# Substitutions at a nanobody's interface with an IDEAL domain-containing protein

The target, an IDEAL domain-containing protein from Bacillaceae: MALQVGDWVYCVNVHQHTFGWLGFIEWIRPPECSVIFVRTRSNQPTRQERRMLLRYLEPAGIEGDWTSSELDVLINLALDTRDEEWFRDLIRRKGSDWVGNAL

The starting nanobody: QVQLQESGGGLVQAGGSLRLSCAASGYIFRFNMMGWYRQAPGKEREFVAAILNGGRTEYADSVKGRFTISRDNAKNTVYLQMNSLKPEDTAVYYCAAFDFRATGSYEYWGQGTQVTVSS

Predicted structure:
Amino acid sequence: MALQVGDWVYCVNVHQHTFGWLGFIEWIRPPECSVIFVRTRSNQPTRQERRMLLRYLEPAGIEGDWTSSELDVLINLALDTRDEEWFRDLIRRKGSDWVGNAL
Amino acid sequence: QVQLQESGGGLVQAGGSLRLSCAASGYIFRFNMMGWYRQAPGKEREFVAAILNGGRTEYADSVKGRFTISRDNAKNTVYLQMNSLKPEDTAVYYCAAFDFRATGSYEYWGQGTQVTVSS
Repeated sequence: MALQVGDWVYCVNVHQHTFGWLGFIEWIRPPECSVIFVRTRSNQPTRQERRMLLRYLEPAGIEGDWTSSELDVLINLALDTRDEEWFRDLIRRKGSDWVGNAL
Repeated sequence: QVQLQESGGGLVQAGGSLRLSCAASGYIFRFNMMGWYRQAPGKEREFVAAILNGGRTEYADSVKGRFTISRDNAKNTVYLQMNSLKPEDTAVYYCAAFDFRATGSYEYWGQGTQVTVSS
């Protein structure tokens, strides 16, 4: 499965201090990309950009892997870190099934 | 509750082989990554080998070509085949499993199994 810009990813390179960190892809220039990390492996909020090889990333979630309540956890993390861009992305992702804001 | 139990350690002469097993219990959903780390006395724990959810494997340079990691999903078990063992492979070997979720990143560790390679 090919990763795309905007995809949420985990770093799975055991040799990097970002191992287990959650981020999203900012840009791709194969074989490399830039990831903006937003949560550390110890589950603390952060905001750090790292360049790395695409082979060291796995998709963090697709619709079948994350529930609405799991998205709410990430939304709260984005609010705690004051990451407005990430917050908007999460709301957009959740809102594909959300009707409450339209009412 | 996830629990990891290693087995298969022991004493072996240099050049010999051992096969370590790590059985996972209490968790039937697949981990993102399972692997092996080792720690020799007075040293920091170091990475040995890992197998990702898709079957891709990673190895430390010091063990490439000698060690092979594999997984049996039916038994919830990961294995480490260690060939051409050297005295510097002497360590406690720990099984690790990593579960990266929206709610957090979680890691689980076994209690370790001793591997001793005599010259």

In the starting model, the site centred on a hydrophobic patch formed by target Y10, V12, V14 and F19. The nanobody covered it with M33 from CDR1, F47 from the framework, and F98 and F100 from CDR3. CDR3 also reached target R39, R41 and a helix carrying target E70 and L74, while CDR2 lay beside target R55.

All structures and binding outcomes here were estimated by computation, and none was measured. Each variant was compared with its parent, the best design up to that point. Residues belong to the nanobody unless marked as the target's.

## R56D

R56 in CDR2 hydrogen-bonded to the backbone of target R55, which placed two positive charges close together. Replacing it with aspartate left predicted binding about the same, and the parent was kept. D56 made no lasting contact, so relief from repulsion may have been offset by the lost hydrogen bond.

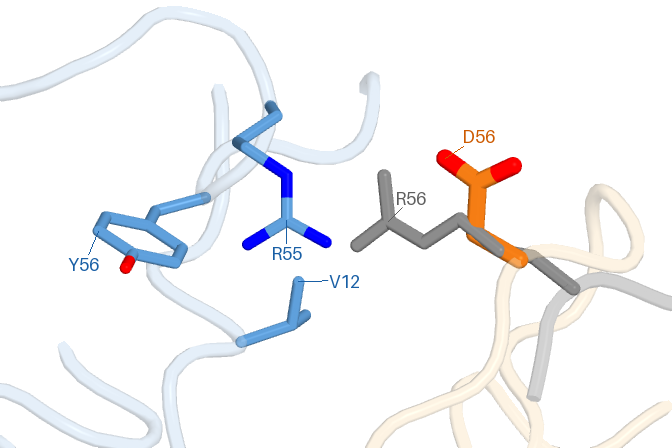
R56D near target V12, R55 and Y56, with the old side chain in gray, the new one in orange and target residues in blue. In every panel, a dashed line is a polar contact in that particular model; the discussion ignores those that don't recur across predictions.

## G104I

G104 in CDR3, which only grazed target Y10, R39 and N43, became isoleucine. Predicted binding was weaker. The variant could not be placed reliably on the target, but a branched side chain may crowd this spot or restrict a bend that glycine allows.

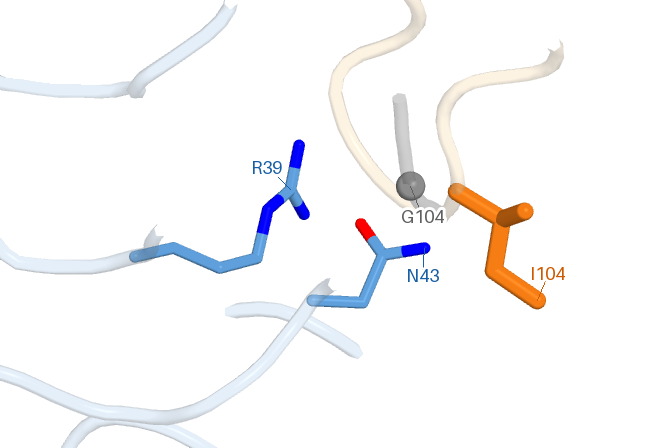
G104I laid onto the parent's pose, beside target R39 and N43.

## M33V and R56D

This variant combined valine in place of M33, which rested against target V14 and F19, with aspartate in place of R56, next to target R55. It was predicted to bind more tightly and became the parent.

V33 sat against target V12 and F19, and D56 now formed a salt bridge with target R55. N32 gained a hydrogen bond to target E58, and the nanobody's own E58 settled against target Y56. Meanwhile, S105 lost its bond to target N43, and E107 its salt bridge to target R41. Since R56D alone had been neutral, the smaller valine may have let the nanobody seat differently and bring the opposite charges together, although M33V was never tried alone.

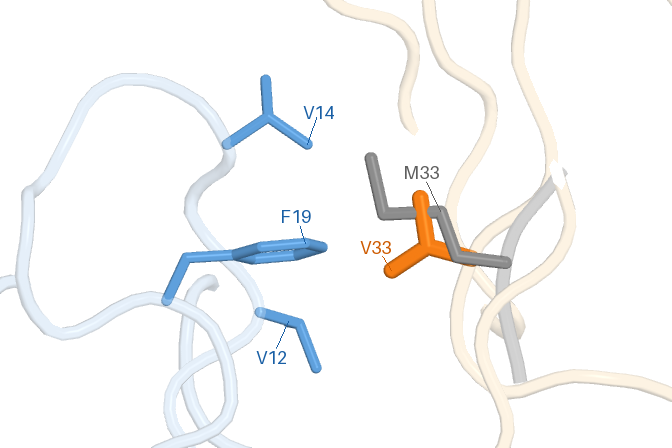
M33V with target V12, V14 and F19.

## S105I and E107A

In CDR3, S105 leaned on target R41 and E107 brushed the same arginine. Changing them to isoleucine and alanine gave a large predicted loss and no dependable binding geometry. Removing a hydroxyl and a negative charge probably made poorer surroundings for the arginine, but the two effects could not be separated.

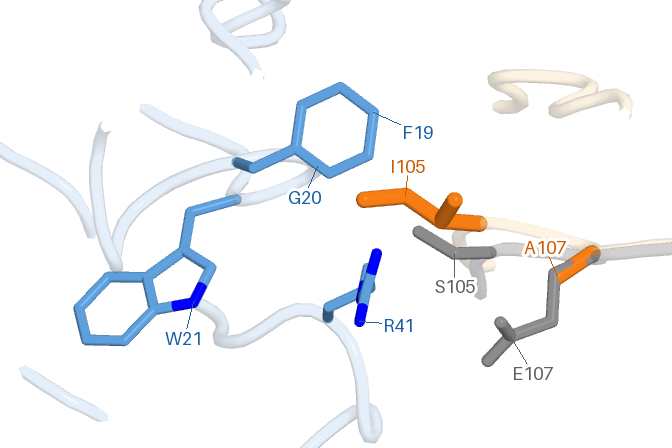
S105I and E107A laid onto the parent's pose, with target F19, G20, W21 and R41.

## R101W

R101 in CDR3 used its backbone to hydrogen-bond with target Y10 and R39. Tryptophan here was predicted to diminish binding. The resulting pose was uncertain, though a bulky ring could plausibly push the backbone away from its partners.

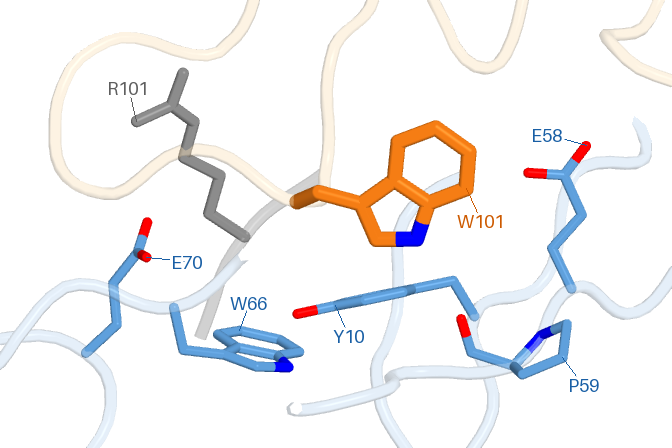
R101W superimposed on the parent's pose, near target Y10, E58, P59, W66 and E70.

## F98W

F98 in CDR3 lay against target F19 and was enlarged to tryptophan. Predicted binding was essentially unchanged, so phenylalanine stayed. W98 met the same target ring and found no new partner, suggesting room for a larger aromatic group but little use for it.

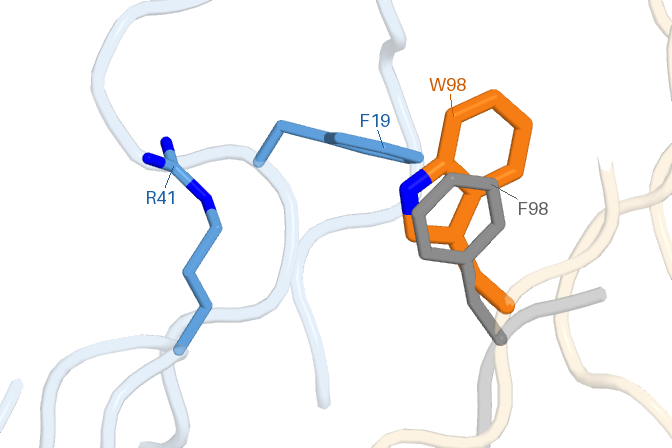
F98W beside target F19 and R41.

## E58L and R101Y

Leucine replaced E58 in CDR2, which formed a salt bridge with target R55 and both touched and hydrogen-bonded to target Y56. Tyrosine replaced R101, whose backbone bonded to target Y10 and R39. The variant was predicted to bind more weakly.

L58 still touched target Y56 but lost the polar interactions. Y101 lay against target Y10 and A60 and bonded to the backbone of target P59, giving up the earlier backbone bonds, while F100 gained one to target Y10. The new contacts apparently did not repay the old, though neither substitution could be blamed individually.

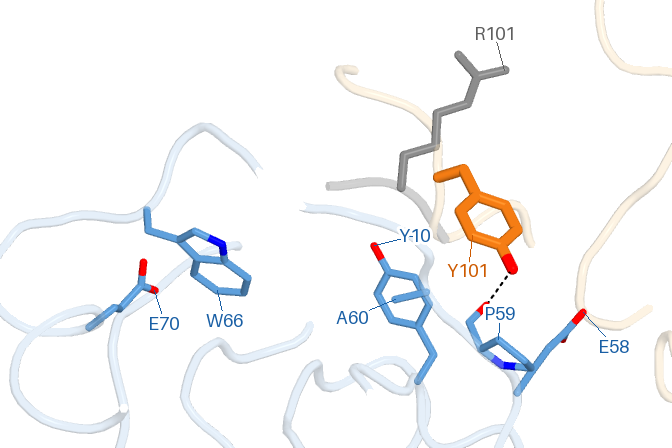
R101Y among target Y10, P59, A60, W66 and E70.

## N53R and E107N

N53 in CDR2, whose backbone hydrogen-bonded to target E58, became arginine, while E107, at the edge of target R41, became asparagine. Predicted binding was much weaker, and the complex could not be modelled with confidence. An arginine near a target glutamate might look attractive, but charges need suitable geometry to pair. Its bulk, the lost negative charge at 107, or both may have been responsible.

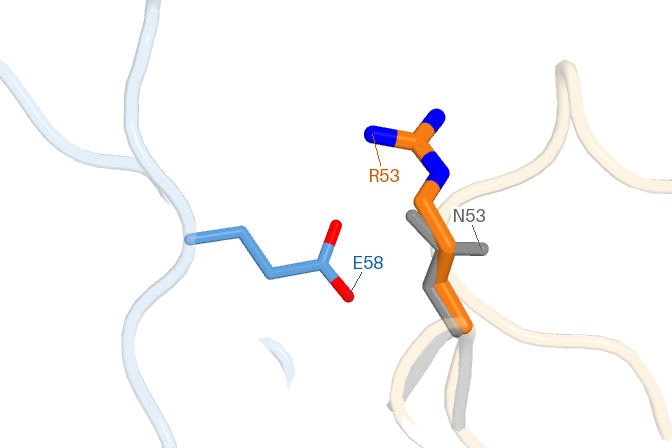
N53R laid onto the parent's pose, next to target E58.

## F100L

F100 in CDR3 nestled among target Y10, V12, F19 and G20. Leucine in its place was expected to hurt binding severely. No reliable pose emerged, but leucine, though hydrophobic, probably could not cover this patch as a broad, flat ring did.

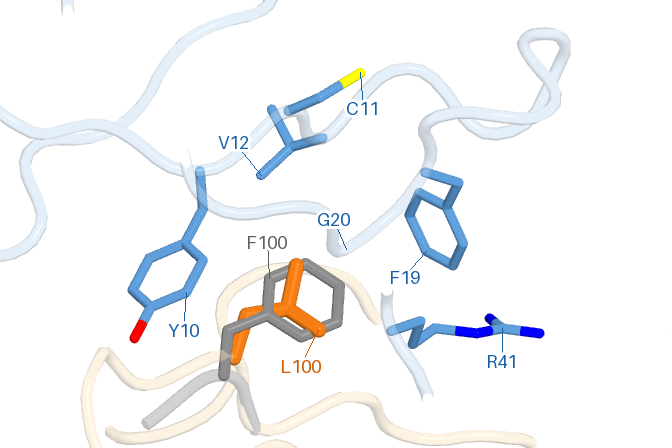
F100L overlaid on the parent's pose, with target Y10, V12, F19 and G20.

## E58H

The nanobody's E58, partner to target R55 and Y56, was changed to histidine. The result was a large predicted loss, with the nanobody's placement left in doubt. Like leucine, histidine lacks the negative charge needed for the salt bridge, which may be a shared reason that both variants at this position fell behind.

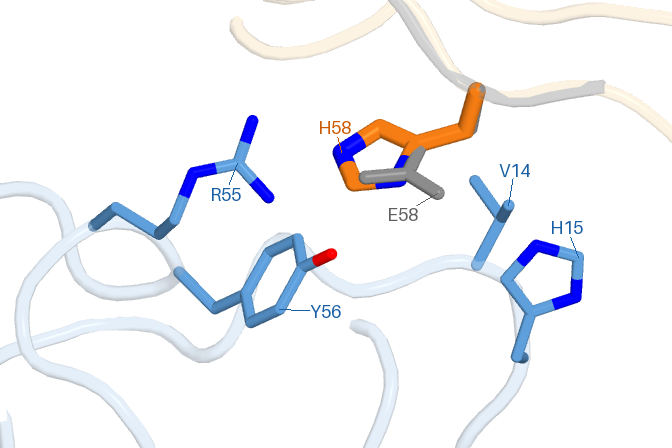
E58H laid onto the parent's pose, near target V14, H15, R55 and Y56.

## G54S

G54 in CDR2 made only glancing contact with target E58. Serine was predicted to boost binding and was carried forward. S54 remained just as peripheral, so the contacts did not explain the gain. One possibility is that replacing a flexible glycine steadied the loop.

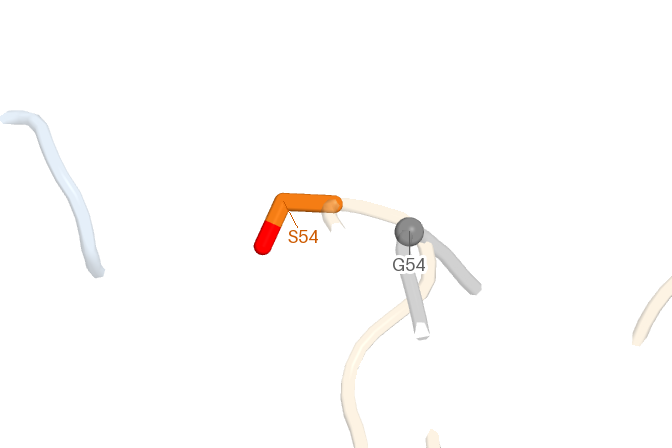
G54S, with no target residue close enough to be drawn.

## N32E

N32 in CDR1 hydrogen-bonded to target E58. With glutamate there, the nanobody was predicted to bind far more weakly. The pose shifted, and E32 only skimmed target Y10, V12 and E58. F100 left target V12, while R101 traded its backbone bonds for contacts with target Y10, P59 and A60. The likely cause was exchanging a hydrogen-bond donor for a negative charge that repelled the target glutamate.

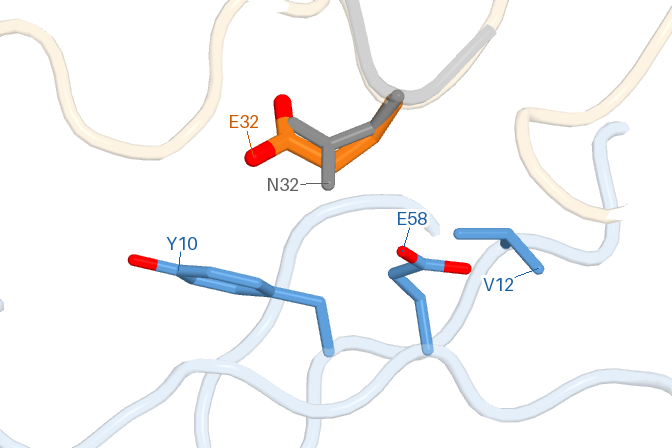
N32E with target Y10, V12 and E58.

## F100L in the parent carrying S54

Leucine again replaced F100, which still contacted target Y10, V12, F19 and G20. Predicted binding was weaker, though the drop was smaller than with the earlier parent. L100 reached target Y10 and G20 but not target V12 or F19, and S105 lost its bond to the backbone of target G20. This supported the idea that leucine was too small to span the patch.

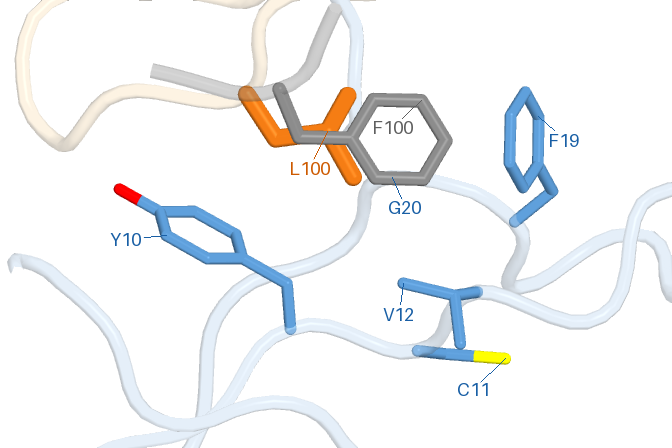
F100L among target Y10, C11, V12, F19 and G20.

## T103P and G104A

In CDR3, T103 lightly touched target R39, N43 and E70, and G104 just reached target R39. Substituting proline and alanine, respectively, brought a predicted loss. The backbone of P103 bonded to target N43, but the nanobody shifted, separating F100 from target V12 and breaking the backbone bonds of R101 to target Y10 and R39. Both substitutions limit backbone freedom, so either could have reshaped the loop.

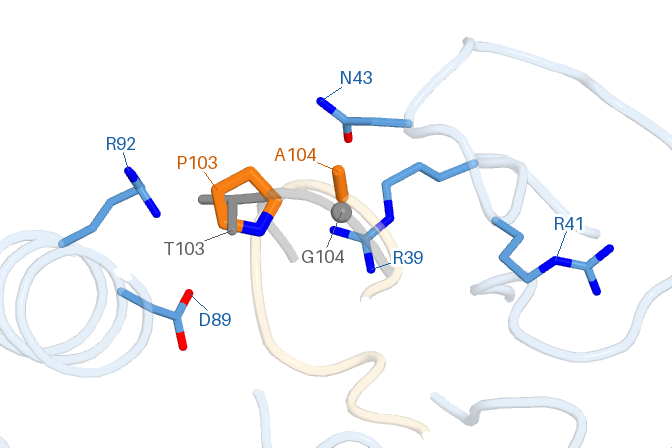
T103P and G104A near target R39, R41 and N43, with the parent laid onto the variant's pose.

## A102P

A102 in CDR3 rested on target W66 and E70, and its backbone hydrogen-bonded to target Y10 and R39. Proline gave a large predicted gain, and this variant became the parent.

P102 kept the contacts with target W66 and E70 and extended along the helix to target V73 and L74. R101 also settled against target W66 and E70, and D56 against target R55. The cost was the backbone bonds at 102, along with those from R101 to target R39 and from S105 to target G20. Proline's compact ring probably fitted the helix's nonpolar surface while holding the loop in a useful shape.

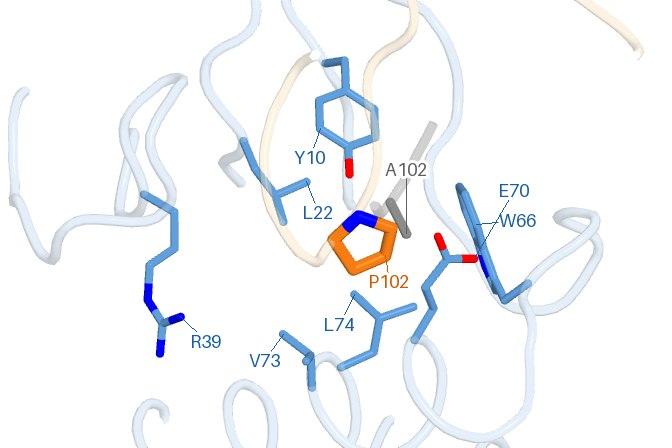
A102P with target Y10, R39, W66, E70, V73 and L74.

## P102I

P102, seated against target W66, E70, V73 and L74, became isoleucine. The substitution was expected to hurt binding, so proline stayed.

I102 reached target W8, L22, A60, I62, W66, L74 and L77, and the backbone bonds to target Y10 and R39 returned. In CDR2, however, N53 lost its hold on target E58, and D56 no longer lay against target R55. The larger side chain may have found its own niche at the expense of the wider fit, which shows why a longer list of local contacts can mislead.

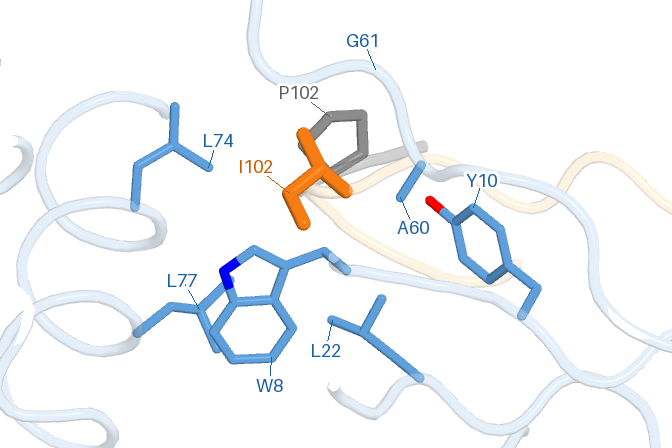
P102I near target W8, L22, A60, L74 and L77, with the parent laid onto the variant's pose.

## A50V

A50 in CDR2 was in marginal contact with target V14. Valine made no appreciable difference to predicted binding and was not retained. V50 did fit more closely against target V14, but the added contact apparently mattered little.

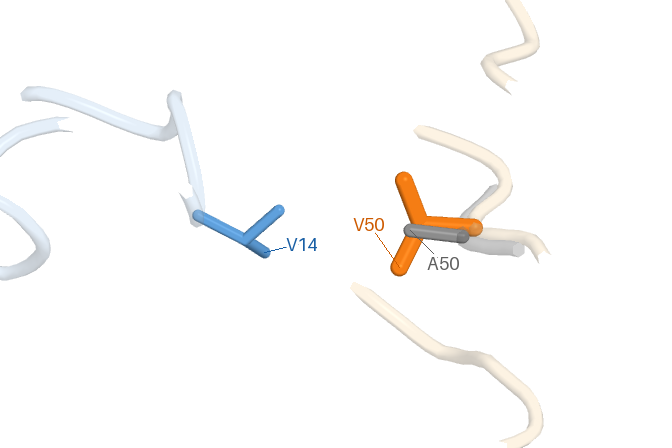
A50V beside target V14.

## The final design

The best design overall carried M33V, G54S, R56D and A102P: QVQLQESGGGLVQAGGSLRLSCAASGYIFRFNVMGWYRQAPGKEREFVAAILNSGDTEYADSVKGRFTISRDNAKNTVYLQMNSLKPEDTAVYYCAAFDFRPTGSYEYWGQGTQVTVSS

It was predicted to bind far more tightly than the starting nanobody, and its interface was modelled with confidence.

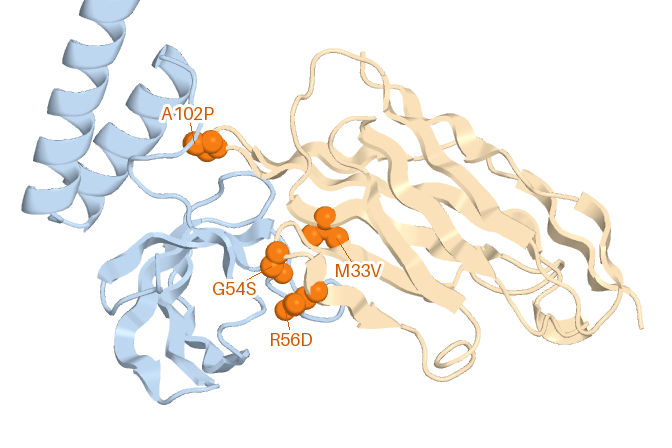
The final complex, with the target in pale blue, the nanobody in pale orange and the side chains that differ from the start as orange spheres.

## What this target wants from a binder

The predictions favored a well-covered hydrophobic centre. F100 spanned target Y10, V12, F19 and G20, where leucine fell short in both parents. V33, F47, L52 and F98 supplied the surrounding nonpolar contacts, and extra bulk at 50 or 98 brought no clear benefit. Against the target helix, they favored proline at 102 over both alanine and isoleucine.

Around that centre, they favored complementary polar groups: acidic D56 and E58 facing target R55, and the neutral amides N32 and N53 facing target E58. In the final model, R101 paired with target E70, while S105 and E107 engaged target R41, although those last two positions were only changed in combinations. Serine was preferred to glycine at 54, without an evident structural reason.

The predictions argued against a negative charge at 32, removal of the acid at 58, aromatic rings at 101 and, probably, anything larger than glycine at 104. New contacts were favored most when the rest of the interface stayed seated.